Fitting a minibinder to a methyltransferase domain

How do you bind a surface that is both greasy and charged? On this methyltransferase small domain-containing protein from Pseudomonadota, aromatic rings lie among acidic side chains, basic side chains and loops with exposed backbone. A binder has to cover the oily parts without leaving buried polar groups short of partners. Our candidate is a 63-residue minibinder with three helices. All structures and binding outcomes here are computer predictions, not measurements.

Target sequence: MNDHRVARLVDLGNFLKSRHYEFTTPTPLTHHRVLRNRVEKAARDLRDIFGWNLPFDGALLPLPLRDKLVSEGLTQQQDTGMYQSMVRVSSLGGELYAHSRFPTSEADAVFFGPDTYRFAALIAQELAAHPLGAYGRILDMGCGGGPGGIVAARSAGGSVDELVLADINPEALALAKANARLAQVEFCTFVQSDLFQGITGDFDLIVSNPPYLVDADKRTYRHGGGNFGEGLSQRILEQSIAHLRPGGRLILYTGSAVVQGVDAFSEWAAGIAARTGCAFTRREIDPDVFGEELDRPEYAGVDRIAAIGLVVQRRPA

Starting binder, our first lead: MSDDEDQEELLEEMFERAVEAYHKGNPEQKRAAAGALMMIQRGMMTEEIFEEFLEQYEALSRR

Modelled complex:
Amino acid sequence: MNDHRVARLVDLGNFLKSRHYEFTTPTPLTHHRVLRNRVEKAARDLRDIFGWNLPFDGALLPLPLRDKLVSEGLTQQQDTGMYQSMVRVSSLGGELYAHSRFPTSEADAVFFGPDTYRFAALIAQELAAHPLGAYGRILDMGCGGGPGGIVAARSAGGSVDELVLADINPEALALAKANARLAQVEFCTFVQSDLFQGITGDFDLIVSNPPYLVDADKRTYRHGGGNFGEGLSQRILEQSIAHLRPGGRLILYTGSAVVQGVDAFSEWAAGIAARTGCAFTRREIDPDVFGEELDRPEYAGVDRIAAIGLVVQRRPA
Amino acid sequence: MSDDEDQEELLEEMFERAVEAYHKGNPEQKRAAAGALMMIQRGMMTEEIFEEFLEQYEALSRR
């Protein structure tokens, strides 16, 4: 990871904190619709620059900061002479998180959005009800910019020995390092790993908000009945159970289709938990993420897509 | 700005196609389409990945 880039991200985050910056990240369609209705197409303030990612006049940033951001590719000057931020900064729980700009087509893009807020709330609620003991070891599997793991560490209710932030994407780990520094979480280990391949030891808590894409370099799933949208969550759940300490928990946030009243992913997960002797709970965070979008007059009956939280807990020793 | 309008239109088109796929599909196809809808909502869907979704979706109809 480039330590200079991480340092410039931290400089940006500290500047934004000093200016009381806040931005709540919307869905892509909402982002576009808000901007479509906007008369002024250039940025007027910091939220326009780092939230809405609009082109901006360089005078809107202090020259020393702008020069630092340009030097690390975090801001680029366009042919027009205007600048564009290459990152978005979102607020969550009183902290700022840097992540990929929107829109972006970069292969290494790092997600932060409405599911991130739901995931954070799930983690905080679970830990408020069932705190960790002392000397906890926490893993965020597929961490992105690290918000799940950072919230877990801050919500633990006991001492934390180590927060492991793991992702296959090195850009995600660079962002996670900056975000952990901004949140003042100092016991972090950053691991580039394909799922658990680079992970050693066991954990008191594993949290994960996986993407819905089956591994892009494992296109074999498309040939024989791959589970587009479910396969990575299934692999994470199975491998997590193998890495839980006695009494340890997995908190998994995912979207799941509920078809004719059956959540097949949750039933499968409950089966795995039963066969491995783990306790299992399922919670509907949002009973229908696309309620209005899926409600079409020409189709009878409405199956739904729920945002769910699963907690899988290994028995104590 | 013109790039932003093109991306929005593409995103809306993929979303509408995934919604239709969801409603018309058998149970396995609905789960695949749900995954595609979640990917679009996250801004993680590309045209290439959307075409792979459609291939998987179509293969599931033979079941």
């Amino acid at each position: 990871m480039n330590d200079h880039r991480v340092a410039r991200l931290v400089d940006l985050g500290n500047f934004l904190k000093s200016r009381h910056y806040e931005f709540t990240t919307p869905t892509p369609l909402t982002h576009h619709r808000v901007l479509r209705n906007r008369v002024e197409k250039a940025a007027r303030d910091l939220r326009d620059i780092f939230g809405w990612n609009l082109p901006f006049d360089g005078a809107l940033l202090p020259l020393p900061l702008r020069d630092k951001l340009v030097s690390e590719g975090l801001t680029q000057q366009q042919d027009t002479g205007m600048y564009q931020s290459m990152v978005r900064v979102s607020s969550l729980g009183g902290e700022l998180y840097a992540h990929s700009r929107f829109p972006t087509s970069e292969a290494d893009a790092v997600f932060f959005g409405p599911d991130t807020y739901r995931f954070a709330a799930l983690i905080a609620q679970e830990l408020a009800a069932h705190p960790l003991g002392a000397y906890g070891r926490i893993l965020d599997m597929g961490c992105g910019g690290g918000p799940g793991g950072i919230v877990a560490a801050r919500s633990a209710g006991g001492s934390v020995d180590e927060l492991v932030l793991a992702d296959i994407n090195p850009e995600a780990l660079a962002l996670a390092k900056a975000n952990a520094r901004l949140a003042q979480v100092e016991f972090c280990t950053f691991v580039q790993s394909d799922l658990f391949q680079g992970i050693t030891g066991d954990f008191d808590l594993i949290v994960s908000n996986p993407p819905y894409l089956v591994d892009a370099d494992k296109r074999t799933y498309r040939h024989g009945g791959g589970n587009f949208g479910e396969g990575l969550s299934q692999r994470i759940l199975e491998q997590s159970i193998a890495h839980l300490r006695p009494g340890g928990r997995l908190i998994l946030y995912t979207g799941s289709a509920v078809v004719q009243g059956v959540d097949a992913f949750s039933e499968w997960a409950a089966g795995i938990a039963a066969r491995t002797g783990c306790a299992f709970t399922r919670r509907e965070i949002d009973p229908d993420v696309f309620g209005e979008e899926l409600d079409r007059p020409e189709y009878a009956g409405v199956d739904r897509i729920a945002a769910i939280g699963l907690v899988v807990q290994r028995r104590p020793a | 700005m013109s790039d932003d309008e093109d991306q929005e239109e593409l995103l809306e088109e993929m979303f509408e196609r995934a919604v239709e796929a969801y409603h018309k599909g058998n149970p396995e196809q609905k789960r695949a389409a749900a995954g595609a809808l979640m990917m679009i909502q996250r801004g993680m869907m590309t045209e290439e990945i959307f075409e792979e979704f459609l291939e998987q979706y179509e293969a599931l109809s033979r079941r």

With E8N and H23N in place, the binder appears to match the current lead, which stays. Position 8 trades a salt bridge with the target's R36 for a hydrogen bond to its H32. N23 loses histidine's hydrogen bond to the backbone of target L294 and only grazes that residue and Y299. The replacements may be individually neutral or may offset each other.

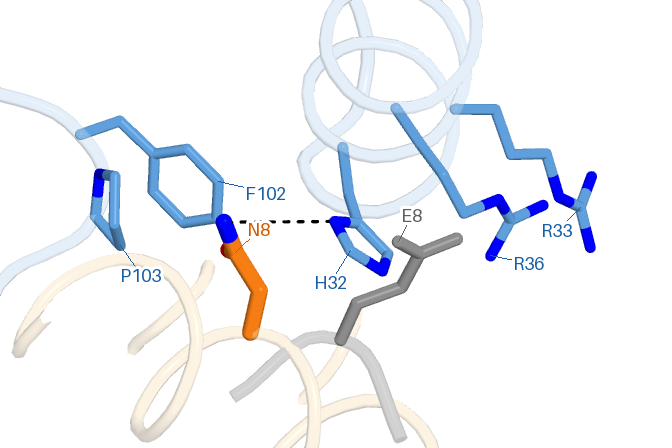
E8N near target H32, R36 and P103, with the old side chain gray, the new one orange and target residues blue. In every panel, a dashed line is a polar contact in that particular model; a bond that most other predictions lack is treated as absent in the text.

With Q56L, predicted binding holds steady, so the lead is unchanged. Glutamine, in the third helix, rests against the target's F228 and hydrogen bonds to its backbone. Leucine keeps only the packing, which perhaps makes up for the missing bond.

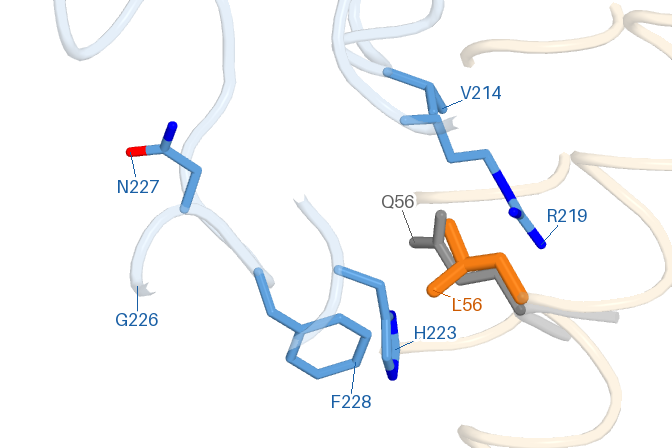
Q56L beside target G226, N227 and F228.

Built from the same lead, the Q56E mutant is the stronger binder in the model and takes over. Glutamate still lies against F228, but now hydrogen bonds to the target backbone at G226, N227 and F228. A carboxylate is well suited to accepting bonds from a run of backbone NH groups, which probably explains the gain.

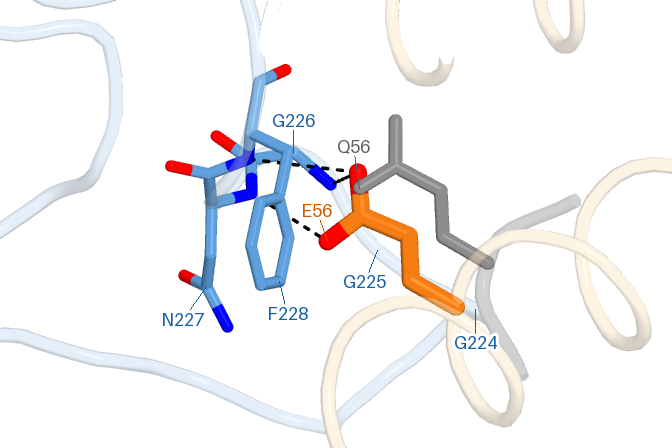
Q56E and the target loop from G224 to F228.

The thing to know about R42Y with F53L is that the pair is predicted to weaken the interaction. In the second helix, R42 forms a salt bridge with target D115 and hydrogen bonds to N209 and the P210 backbone. Tyrosine merely touches D115. Meanwhile, L53 gives up phenylalanine's contact with target F228. Either loss could matter, and both replacements are dropped.

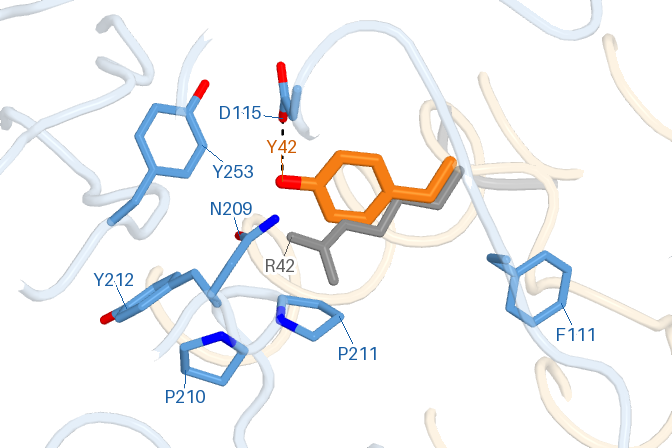
R42Y among target F111, D115, N209, P210 and Y212.

The M38L form is expected to grip the target more tightly, and becomes the current lead. Leucine keeps methionine's contacts with target Y212, G255 and F290 and adds I305. Nearby, binder Q41 gains a hydrogen bond to the target's V289 backbone. A branched, less flexible side chain seems to fit this hydrophobic pocket better.

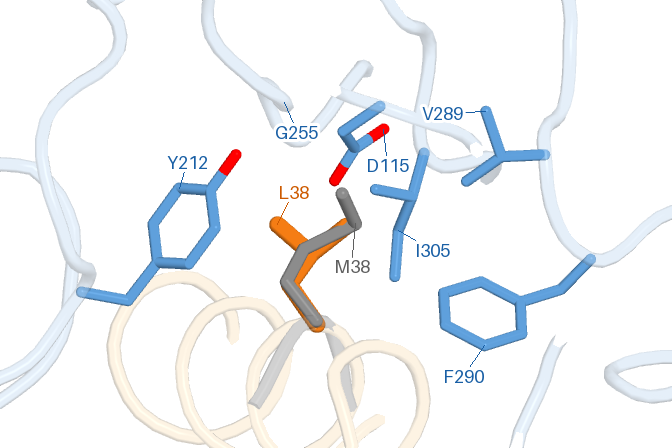
M38L with target Y212, G255, F290 and I305.

The binder bearing F15W underperforms the current lead in the prediction and is set aside. This first-helix ring still meets target F290, but exchanges E293 for L294, and the hydrogen bond from binder Q41 disappears. The larger ring may nudge its neighbors out of position.

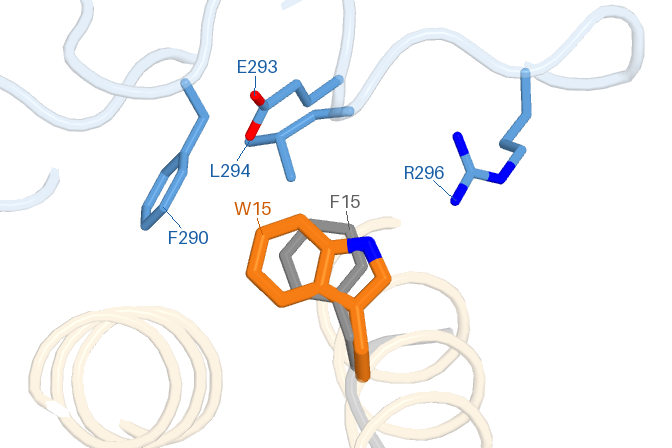
F15W beside target F290, E293 and L294.

With G43K in place, the binder appears to fall far behind the current lead, and the model cannot place it reliably. The loop glycine only brushes target P28, F102 and T104. Lysine may be too bulky here, or the turn may need glycine's backbone freedom. Glycine stays.

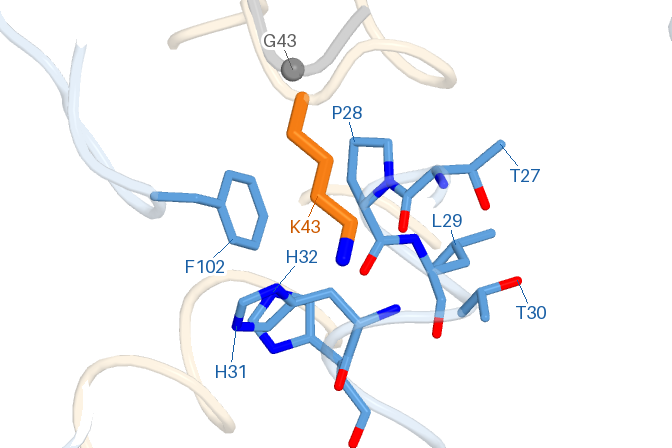
G43K laid onto the earlier design's pose, near target T27, P28 and F102.

With L38I, predicted binding weakens, so leucine remains. Isoleucine still reaches target Y212, G255 and I305 but misses F290. The two side chains are isomers, which suggests that the position of the branch matters in this pocket.

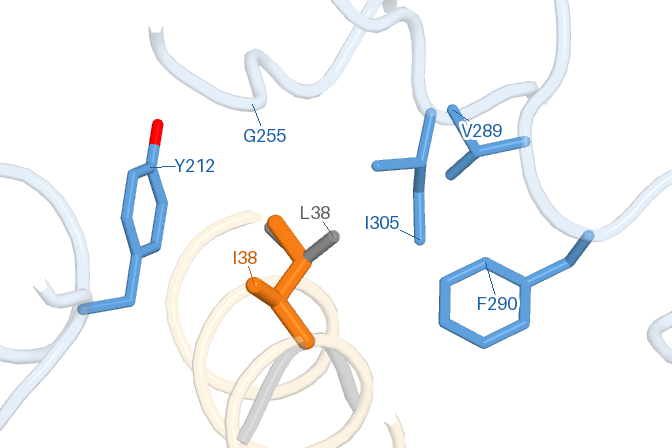
L38I among target Y212, G255, F290 and I305.

The M44Y mutant is modelled as a much weaker binder than the current lead and is discarded. Methionine, in the loop after the second helix, lies against target A109 and F111. Tyrosine keeps F111 and swaps A109 for P211, while binder L11 and Q41 lose contacts. A rigid ring may shift the whole binder, though these changes hardly explain so large a drop.

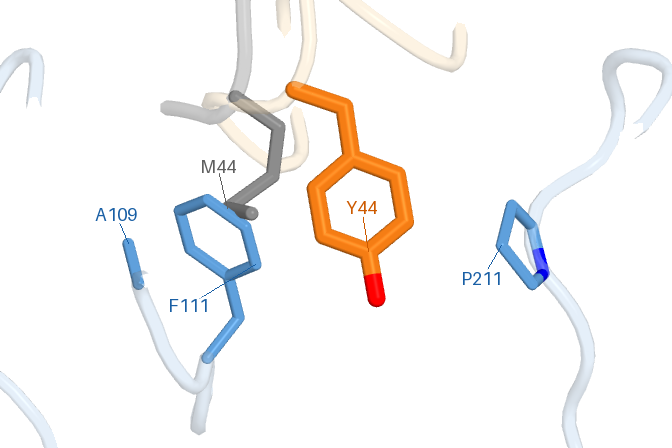
M44Y near target A109, F111 and P211.

Together, G35Q and A59E are predicted to strengthen the interaction, and both enter the lead. Glycine 35, in the second helix, makes little contact. Glutamine reaches across to target F228, G229 and E230 and hydrogen bonds to the G255 backbone. Position 59 has no lasting target contact before or after. Filling the gap at 35 is an appealing explanation, but neither replacement is tested alone.

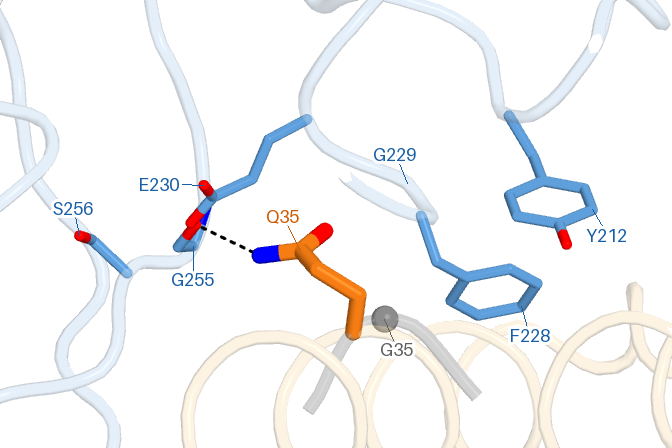
G35Q with target F228, G229, E230 and G255.

The I40V form is expected to grip less tightly, so isoleucine stays. Both residues only skim target P28 from the second helix, and the contacts do not explain the loss.

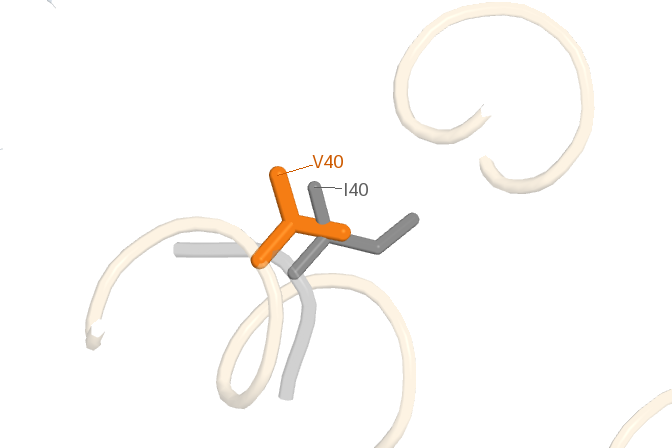
I40V, with no target residue close enough to be drawn.

The binder bearing R31M falls well short of the current lead in the model and is dropped. Arginine, also in the second helix, forms a salt bridge with target E230 and lies against A264. Methionine touches G229 instead, and binder Y22 and P27 lose contacts too. The charge pair may anchor this end of the interface.

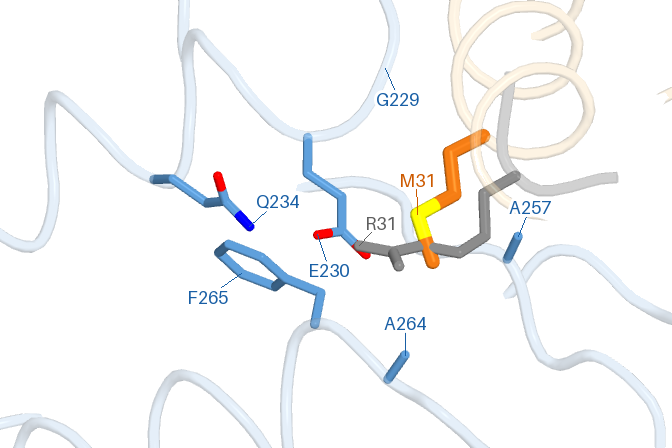
R31M near target G229, E230 and A264.

With L38M in place, the binder appears to underperform the current lead, which keeps its leucine. Restoring methionine picks up target Y212 but gives up G255, and binder Q35 loses touch with target G229. This agrees with the earlier comparison, and again points to a preference for leucine's shape.

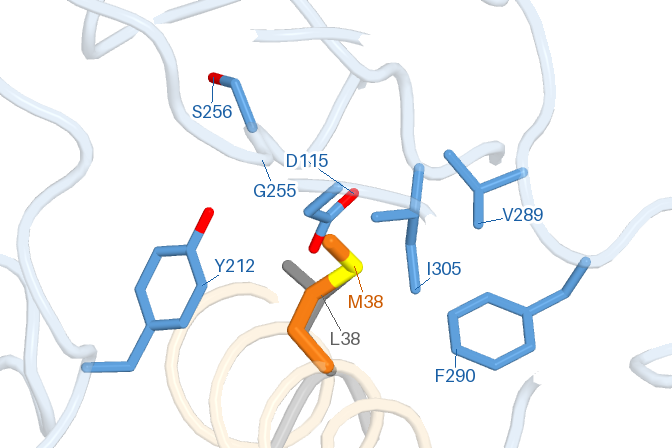
L38M with target Y212, G255, F290 and I305.

With E12Y, computed binding weakens, and the replacement is left behind. In the lead, this first-helix glutamate sits just within reach of target R36, whereas tyrosine settles against L29. Binder Y22 also loses its hydrogen bond to the target's D303 backbone. Negative charge near R36 may be worth more than the new packing.

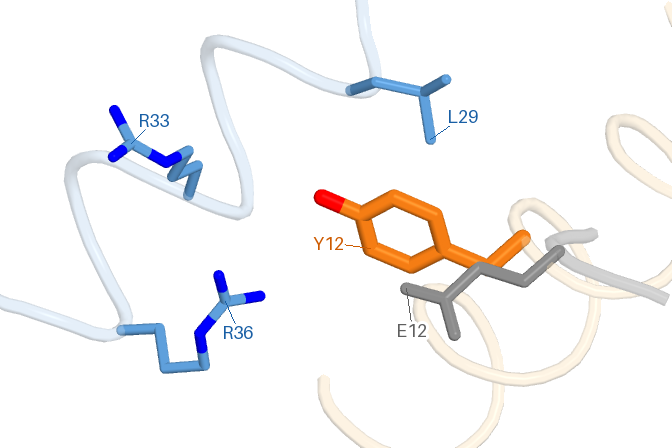
E12Y near target L29, R33 and R36.

The mutant combining S2T and Y22L is predicted to be by far the weaker binder, and the lead stands. Position 2 stays clear of the target either way. Y22, in the first helix, packs against target L294 and I305 and hydrogen bonds to the backbone of D303 and R304. Leucine keeps that packing but has no hydroxyl for the bonds, and binder K30 loses its salt bridge with D303. Y22L is the likelier cause, though it is not isolated.

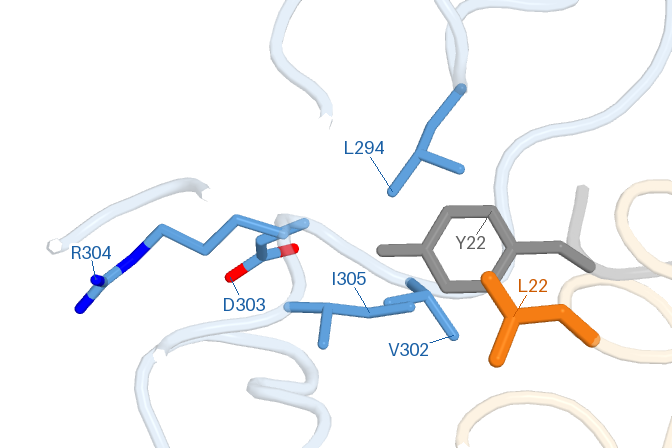
Y22L beside target L294, D303, R304 and I305.

H23M is modelled to weaken the interaction, so histidine stays. Methionine lies against target L294 and Y299 but forfeits the hydrogen bond to the L294 backbone. The earlier mutant with N23 lost that bond too and held level, so the bond alone is an incomplete explanation. A polar residue may suit this spot better, or E8N may have masked a cost.

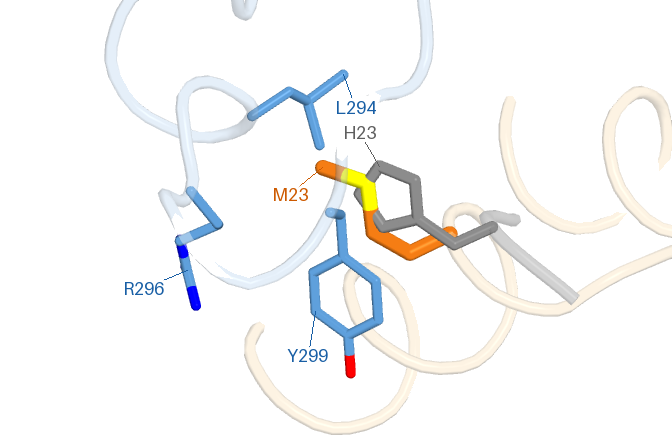
H23M near target L294, R296 and Y299.

The form carrying R31A and E56M is expected to grip far less tightly, and is not kept. The model finds no dependable bound arrangement. Alanine cannot pair with target E230, nor can methionine reproduce glutamate's hydrogen bond to the target's N227 backbone. The result fits the cost of R31M, but the two effects cannot be separated.

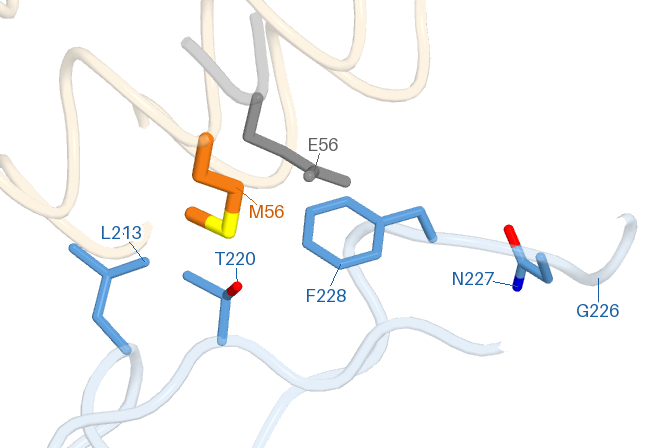
E56M beside target G226, N227 and F228.

The best design overall carries G35Q, M38L, Q56E and A59E. It is predicted to bind far better than the starting binder, with a confidently modelled interface.

Final binder: MSDDEDQEELLEEMFERAVEAYHKGNPEQKRAAAQALLMIQRGMMTEEIFEEFLEEYEELSRR

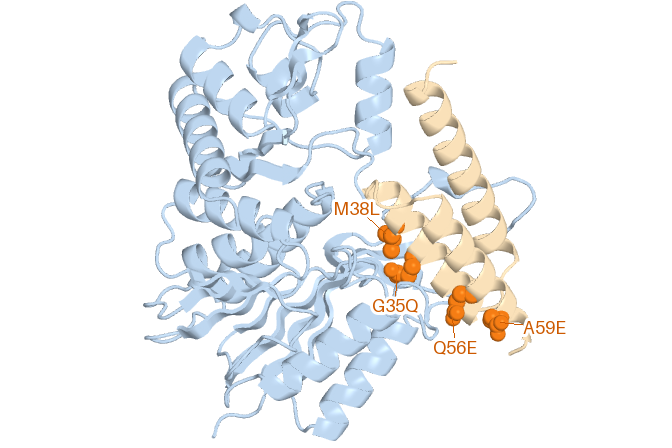
The final complex, with the target pale blue, the binder pale orange and side chains that differ from the start as orange spheres.

So what does this target want? The predictions favor a fitted hydrophobic center, with binder L38 against target F290 and I305, F15 on F290 and M44 on F111. Around it, they favor polar side chains that reach the target's backbone: glutamate at 56 for the loop around N227, histidine at 23 for L294 and, judging from paired replacements, tyrosine at 22 for D303 and R304 and glutamine at 35 for G255. They also favor arginine at 31 facing target E230 and, less certainly, at 42 facing D115.

The same predictions argue against larger rings at binder positions 15 and 44, isoleucine or methionine at 38, and removing the charge at 31. Even residues that scarcely meet the target deserve care, since the model prefers E12, I40 and G43 to the replacements tried.